A nanobody against a molybdopterin synthase sulfur carrier subunit

The starting design is a 125-residue nanobody that sits against its target with framework residues as well as all three CDR loops. The target is the molybdopterin synthase sulfur carrier subunit of an unclassified Flavihumibacter. All structures and effects described here come from a predictive model, not from measurement, and real binding may differ.

Target sequence: MNEQELQIQVFGQLTEVIGKTNINLPYTGTTGQFKTALLQAYPALANNRFVIAVDKQVLQEDGVILPGAKIALLPPFSGG

Starting nanobody: QVQLQESGGGLVQAGGSLRLSCAASGRTSSIYAMGWFRKAPGKEREFVAAIYFSDGSTYYADSVKGRFAFSRDNAKNTVYLQMNSLKPEDTAVYYCVAVAVDVAEVGIEWYYSYWGQGTQVTVSS

The predicted pose of the binder on its target:
């Protein structure tokens, strides 16, 4: 297992759900692995909608996350 | 919009060396990092190595540090993975990956990632 960590910024009302504005998780290289690890560490997120951004851009399904990437958790986009 | 072609895989004895290549084509100017993942039978894909183009920073999985070396040929949009001191545990399909910021249909920039089709590396004992 890679010992590197992902640094994750938390935005909006998600900061109240998590209780922090910044969190760390062990490195995971795909979106699926990341989501699994995130919900395992912070189960309260299972009851909330959120968007994952990598390097300031919204992540596509089946995304690759490289070490050193900047990750953000954002509330869902509102159309209006 | 980016195509990745791996090459250089094959069969090698333990202790041997191989050099993998990955050539990127298409909208390659939007790529800002490239890397390698591998998938062994019965295991999930795992990170192997990456290089960021802006500062040349390299990252390696602990299992390959000191044995694998990542390099890039800017003129050819090609990255290489030199794999030395190969072990049977390195047997896997190796996938080139690239990450890019590119324009979606309506002028919005999105994070994109691309996978190659994979090249088999088999290390015999």
């Amino acid at each position: 297992m890679n010992e590197q960590e992902l640094q994750i910024q938390v935005f909006g009302q998600l900061t109240e759900v998590i209780g922090k504005t910044n969190i760390n998780l062990p490195y995971t290289g795909t979106t699926g692995q990341f989501k699994t690890a995130l919900l395992q560490a912070y189960p309260a997120l299972a009851n909330n909608r959120f968007v994952i951004a990598v390097d300031k851009q919204v992540l596509q399904e089946d995304g690759v996350i490289l070490p050193g990437a900047k990750i953000a958790l954002l509330p869902p986009f509102s159309g209006g | 919009q980016v195509q990745l072609q791996e090459s250089g895989g094959g069969l090698v004895q333990a202790g041997g060396s191989l050099r993998l290549s990955c050539a990127a084509s298409g909208r390659t100017s939007s790529i800002y990092a490239m890397g390698w993942f591998r998938k062994a039978p019965g295991k999930e894909r795992e990170f192997v190595a990456a290089i960021y183009f802006s500062d040349g920073s390299t990252y390696y999985a602990d299992s390959v540090k000191g044995r694998f070396a990542f390099s890039r040929d800017n003129a050819k949009n090609t990255v290489y993975l030199q794999m030395n001191s190969l072990k049977p545990e390195d047997t896997a399909v190796y996938y080139c990956v690239a990450v890019a910021v590119d324009v979606a249909e309506v002028g919005i920039e999105w994070y994109y990632s691309y996978w190659g089709q994979g090249t088999q590396v088999t290390v015999s004992s």

Numbering is sequential along each chain and follows no antibody scheme. The site consists mostly of target loops. Target Val64 is surrounded by the binder's Phe37, Val97, Val99, Ser113 and Trp115, while target Leu66 meets Ala50, Tyr52 and Val99. The binder's Phe47 and Tyr59 rest on target Pro67, and its CDR3 runs along target residues 57 to 59. Binder Tyr32 and Glu44 hydrogen-bond to target Asp55 and Gln33, respectively. Each step mutates the binder and compares the result with the reference, the best design up to that point.

In the first step, Ser113Thr in CDR3 is expected to improve binding. Serine hydrogen-bonds to the backbone of target Val64 and lies against that residue. Threonine does both and also touches target Gly63, although binder Val99 loses contact with Val64. The added methyl group probably fills space without sacrificing the hydroxyl. This variant becomes the reference.

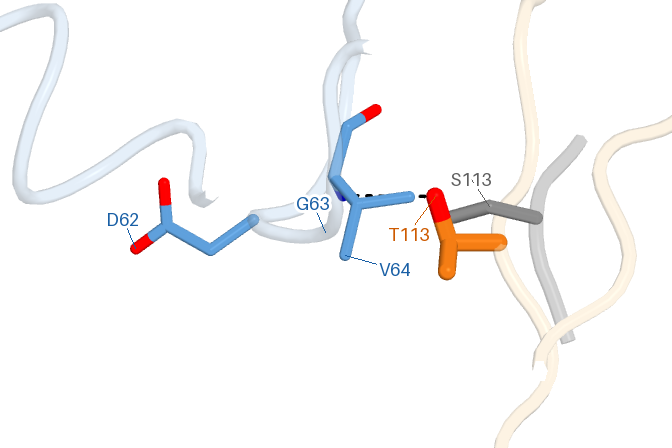
Ser113Thr beside target Asp62, Gly63 and Val64, with the old side chain in gray, the new one in orange and target residues in blue. Dashes in these pictures mark polar contacts in a single prediction; the text goes by what most predictions agree on, which may be fewer bonds.

The Tyr112Ile variant, also changed in CDR3, gains predicted affinity. Tyrosine only grazes target Gln60, and isoleucine has no persistent contact with the target, so the contacts do not explain the gain. An effect on loop shape is one possibility. Ile112 is carried forward alongside Thr113.

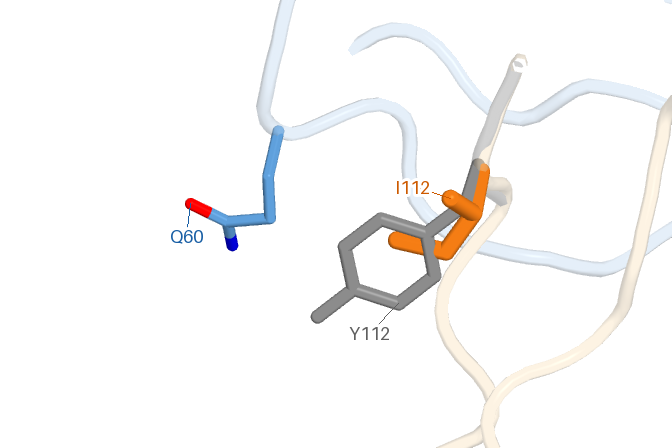
Tyr112Ile near target Gln60.

Introduced into the reference, Tyr52Arg in CDR2 produces a large loss in predicted binding. Tyrosine lies against target Leu66 and hydrogen-bonds to the backbone of target Pro67. With arginine, the model finds no reliable placement for the binder. In this setting a flexible, charged side chain apparently cannot stand in for the ring, and tyrosine stays.

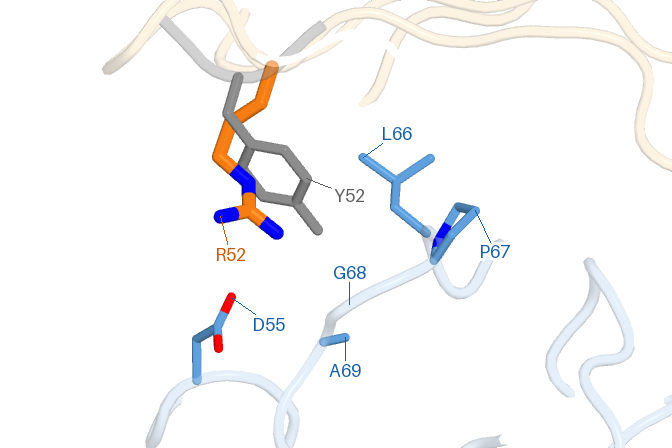
Tyr52Arg with target Asp55 and Leu66 through Ala69.

By the model's reckoning, the Val99Pro variant is a much weaker binder than the reference. Valine in CDR3 makes a nonpolar contact with target Leu66, while the proline variant has no dependable bound arrangement. Proline is also nonpolar, but it restricts the backbone and removes an amide hydrogen, which may distort the base of the loop.

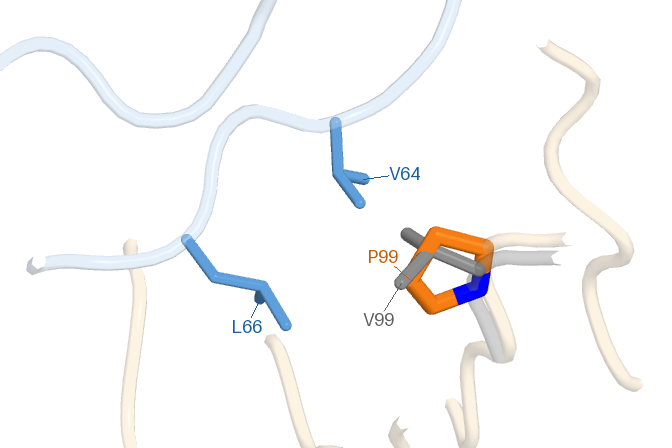
Val99Pro near target Val64 and Leu66.

Tyr59Phe in CDR2 is expected to leave binding about as it is. Both rings lie on target Pro67 and Gly68, where the proline ring and the exposed glycine backbone suit a flat partner. The hydroxyl therefore seems dispensable. With nothing gained, the reference keeps Tyr59.

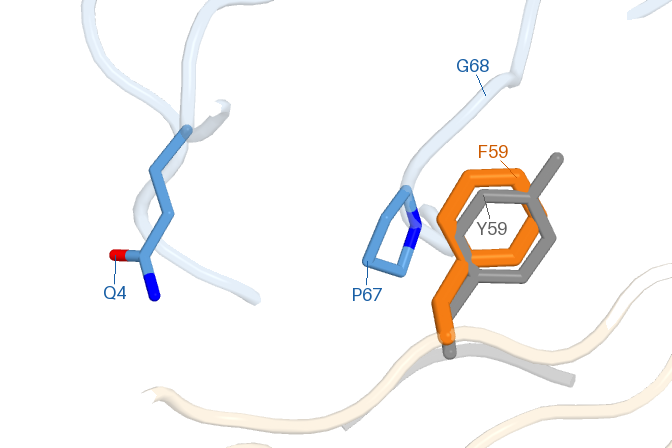
Tyr59Phe with target Gln4, Pro67 and Gly68.

The Val101Leu variant loses a great deal of predicted affinity. Leucine touches target Gln57 just as valine does, but elsewhere in CDR3 a backbone hydrogen bond between binder Glu109 and target Val58 disappears. The longer side chain may push the loop out of position, and the mutation is set aside.

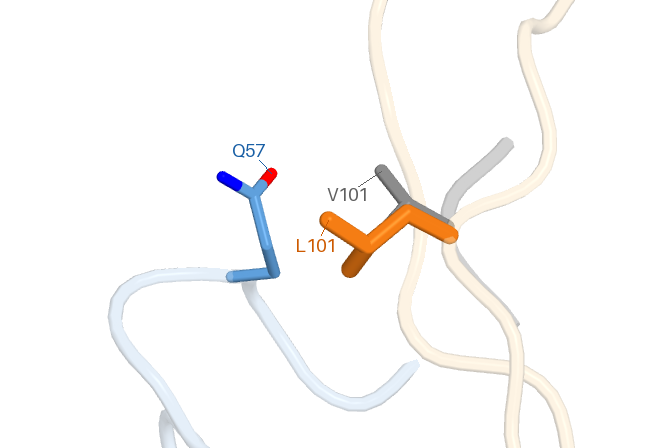
Val101Leu beside target Gln57.

In the reference background, Tyr59Thr causes a steep drop in modelled binding. The ring that covers target Pro67 and Gly68 is gone, and the complex can no longer be placed with confidence. Since phenylalanine is tolerated and threonine is not, the broad aromatic face appears to matter more than the hydroxyl.

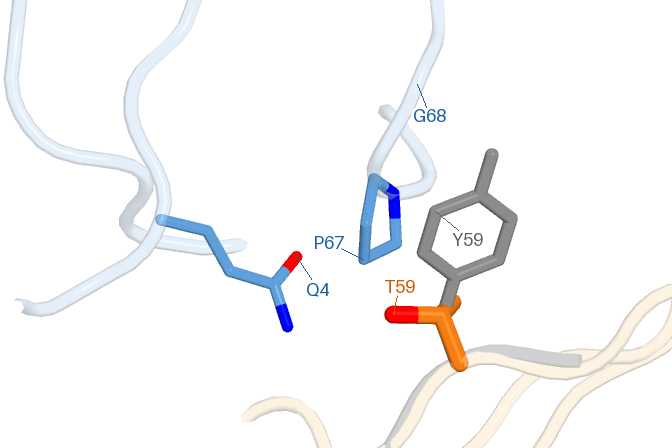
Tyr59Thr laid onto the earlier design's pose, with target Gln4, Pro67 and Gly68.

With Val101Gly and Trp110Ser together in CDR3, the model finds a stronger binder than the reference. Where valine leans on target Gln57, glycine hydrogen-bonds to it through the backbone. Where tryptophan covers target Val58 and Gln60, serine hydrogen-bonds to Gln60. Binder Tyr32 now also reaches target Gln57, and binder Ile108 settles on target Val58.

Removing bulk plausibly lets the loop fit closer and offers the glutamines polar partners. That would agree with the result for leucine at 101, but neither mutation is tested alone, so the credit belongs to the pair. Both enter the reference, in which binder Tyr52 hydrogen-bonds to the backbone of target Ala69 as well as Pro67.

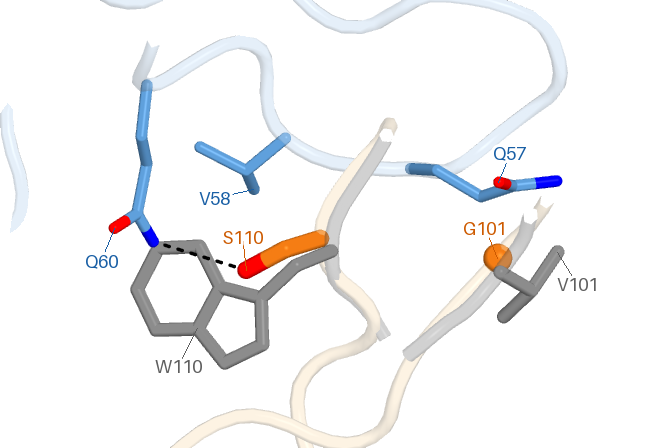
Val101Gly and Trp110Ser with target Gln57, Val58 and Gln60.

Tyr52His in CDR2, combined with Ile108Leu in CDR3, is expected to weaken binding. Histidine keeps the hydrogen bond to target Pro67 and touches Gly68, but lacks the bond to Ala69. Leucine at 108 leaves target Val58 for Gly80. Binder Tyr32 and Gly101 also lose their contacts with target Gln57, and Thr113 rests less closely on target Val64. Either mutation could be responsible, and neither is kept.

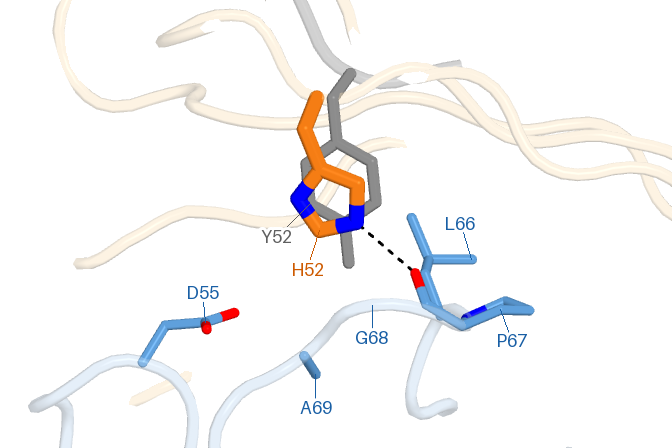
Tyr52His with target Asp55 and Leu66 through Ala69.

The variant carrying Ala33Tyr in CDR1 and Tyr59Ile in CDR2 loses much of its predicted affinity, and its position on the target becomes uncertain. Alanine only brushes target Leu66, and a tyrosine may not fit in its place. Isoleucine meanwhile removes the ring from target Pro67 and Gly68. Both are plausible causes, and this step cannot separate them.

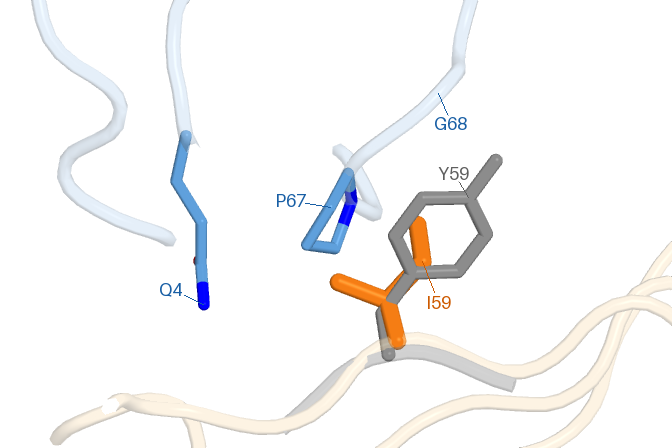
Tyr59Ile laid onto the earlier design's pose, with target Gln4, Pro67 and Gly68.

Introduced together into CDR1, Tyr32Met and Ala33Val produce a large loss in computed binding. No convincing complex emerges. Tyrosine hydrogen-bonds to target Asp55 and lies against both Asp55 and Gln57, whereas methionine has no hydroxyl to offer the carboxylate. Valine adds branching near target Leu66. The loss cannot be assigned to one mutation.

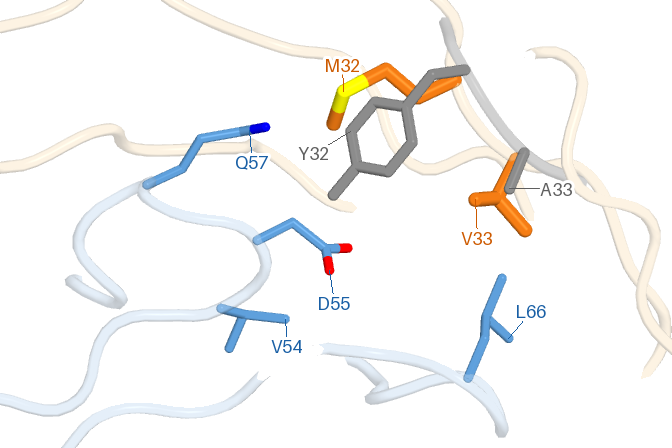
Tyr32Met and Ala33Val laid onto the earlier design's pose, with target Val54, Asp55, Gln57 and Leu66.

The model rates the Tyr52Leu variant a far weaker binder than the reference. The leucine side chain cannot make tyrosine's hydrogen bonds to the backbone of target Pro67 and Ala69, and it hardly reaches target Leu66. Binder Tyr59 also slips off target Gly68, and binder Tyr111 loses its packing on target Val64. This stretch of exposed backbone seems to need a hydrogen-bonding partner.

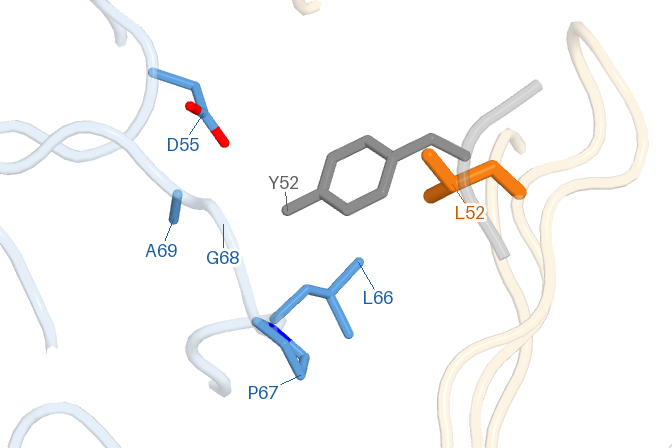
Tyr52Leu with target Asp55 and Leu66 through Ala69.

Ile108His is expected to make little difference to binding. Isoleucine sits on target Val58, whereas histidine only skims it, and the hydrogen bond from binder Ser110 to target Gln60 is lost. Neither contact appears essential, which cautions against attributing the earlier double mutation's gain to that bond alone. Ile108 remains in the reference.

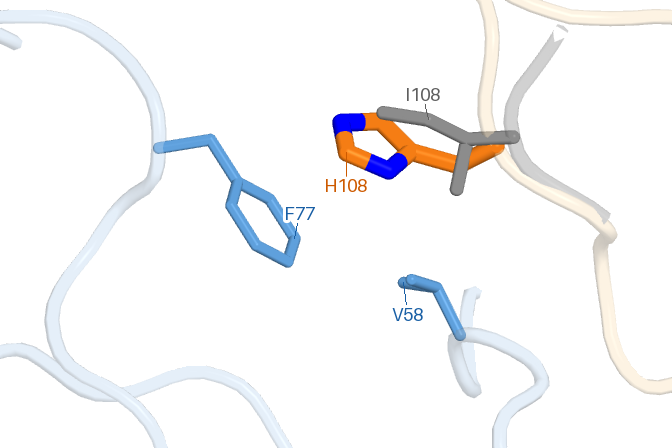
Ile108His near target Val58 and Phe77.

The Tyr111Val variant suffers a large fall in predicted affinity. This CDR3 tyrosine lies among target Val54, Gln57, Leu59 and Val64, hydrogen-bonds to the backbone of Val64, and pairs its own backbone with that of target Val58. Valine retains the backbone pairing and the contacts with Val54 and Gln57, but reaches neither Leu59 nor Val64. Binder Tyr32 and Gly101 let go of target Gln57, and a new contact between binder Tyr52 and target Leu66 does not compensate. Valine is probably too short for this largely nonpolar pocket.

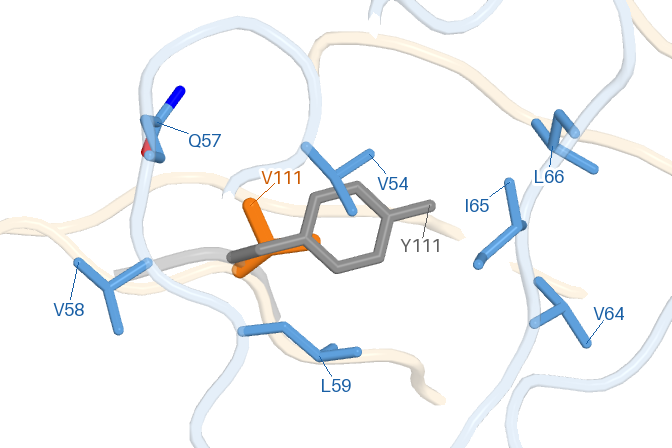
Tyr111Val with target Val54, Gln57, Val58, Leu59 and Val64.

Placed in the reference, Tyr111Leu produces a severe loss in modelled binding. Of tyrosine's contacts, leucine keeps only the packing on target Val54 and the backbone bond with target Val58. The changes at binder residues 32, 52 and 101 repeat those seen with valine. A somewhat longer aliphatic group is no remedy, which suggests a need for the ring, its hydroxyl or both.

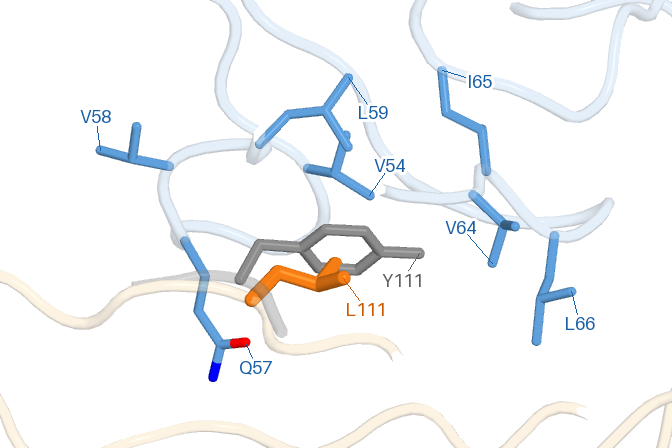
Tyr111Leu with target Val54, Gln57, Val58, Leu59 and Val64.

By the model's reckoning, the variant with Met34Ile in CDR1 and Tyr111Ile in CDR3 binds far more weakly than the reference. It has no well-defined position on the target. Methionine makes only glancing contact with target Leu66, while tyrosine spans the pocket between target Val54 and Val64. The result matches the other aliphatic replacements at 111, although Met34Ile may contribute.

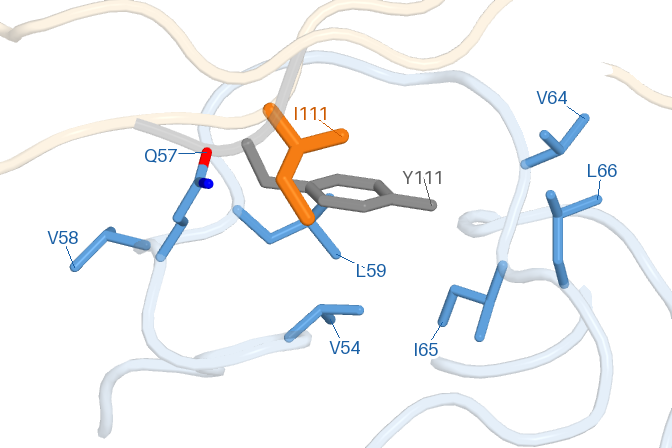
Tyr111Ile with target Val54, Gln57, Val58, Leu59 and Val64.

Ala33Thr is expected to weaken binding sharply. Alanine's contact with target Leu66 is marginal, yet with threonine the model cannot settle on a complex. Here the mutation stands alone, and it agrees with the paired trials of tyrosine and valine at this position. The likely reason is a lack of room, either against the target or among the binder's own loops.

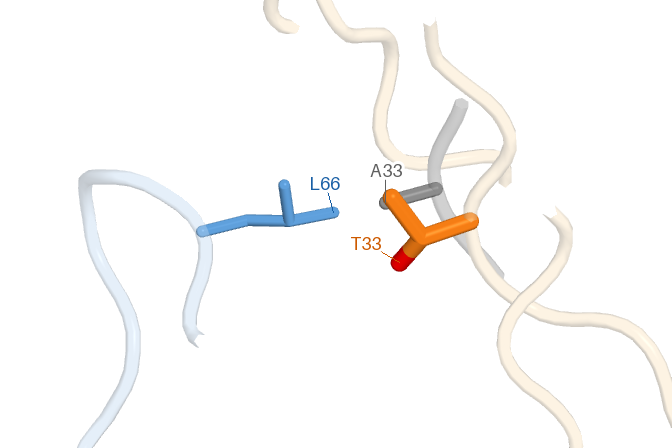
Ala33Thr near target Leu66.

The Glu109Asp variant, changed in CDR3, loses predicted affinity. Aspartate preserves the charge and the backbone hydrogen bond with target Val58, but not glutamate's packing on target Gln57. Binder Tyr32 loses contact with Gln57 too. The extra methylene of glutamate seems to help enclose that glutamine, and Glu109 stays.

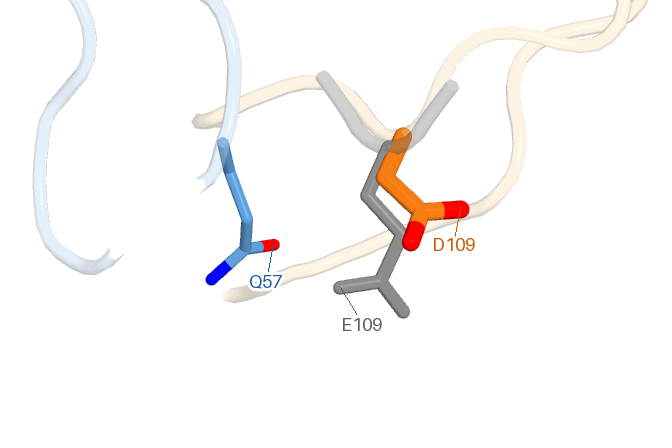
Glu109Asp beside target Gln57.

Introduced into the present reference, Tyr52Arg produces essentially no net change in predicted binding. Arginine keeps the hydrogen bond to the backbone of target Pro67, gives up the one to Ala69, touches Gly68 and forms a salt bridge with target Asp55. Binder Val97 gains contact with target Val64, while Gly101 loses its bond to target Gln57. These exchanges seem to balance, and tyrosine is retained. The same mutation causes a large predicted loss before Val101Gly and Trp110Ser are present, so the altered CDR3 may hold the complex well enough to accommodate it.

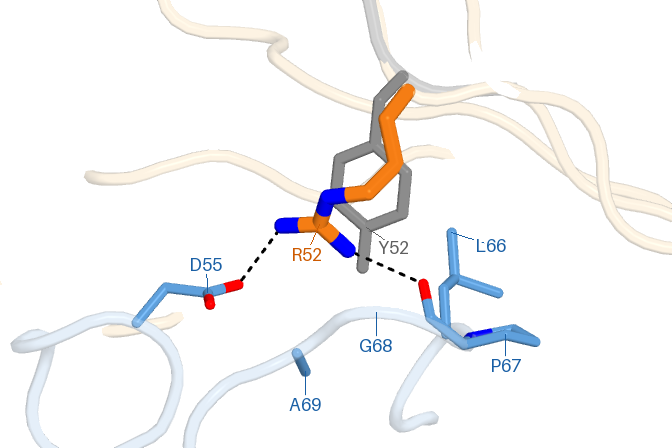
Tyr52Arg with target Asp55 and Leu66 through Ala69.

The best design overall carries Val101Gly, Trp110Ser, Tyr112Ile and Ser113Thr, all in CDR3. It is predicted to bind far better than the starting design, and its interface is modelled with confidence.

Final nanobody: QVQLQESGGGLVQAGGSLRLSCAASGRTSSIYAMGWFRKAPGKEREFVAAIYFSDGSTYYADSVKGRFAFSRDNAKNTVYLQMNSLKPEDTAVYYCVAVAGDVAEVGIESYITYWGQGTQVTVSS

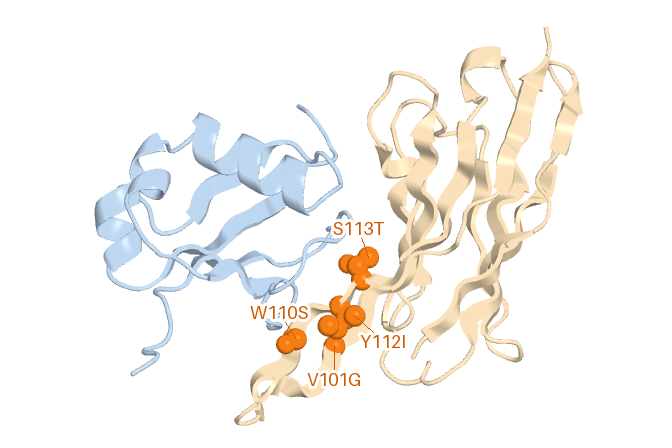
The whole final complex, with the target in pale blue, the binder in pale orange and side chains that differ from the start as orange spheres.

For this target, the predictions favor a binder that covers the nonpolar surface around Val64, Leu66 and Pro67 while hydrogen-bonding to the neighboring backbone. Tyrosine at binder position 111 fills the pocket beside target Val54 and Leu59, and threonine at 113 both covers and bonds to target Val64. Position 59 calls for an aromatic ring over target Pro67 and Gly68. Position 52 favors a long hydrogen-bond donor, with tyrosine dependable and arginine acceptable only in the later background. Binder Phe37, Phe47 and Trp115 complete the nonpolar face, though they are untested.

Around target Asp55, Gln57 and Gln60, the predictions favor the pairing of Gly101 with Ser110, the full reach of Glu109 and, less certainly, Tyr32. They also prefer isoleucine to tyrosine at 112, for no evident interface reason, and allow some freedom at 108. They argue against aliphatic replacements at 52 and 111, loss of the ring at 59, proline at 99, and added bulk at 33 or 101.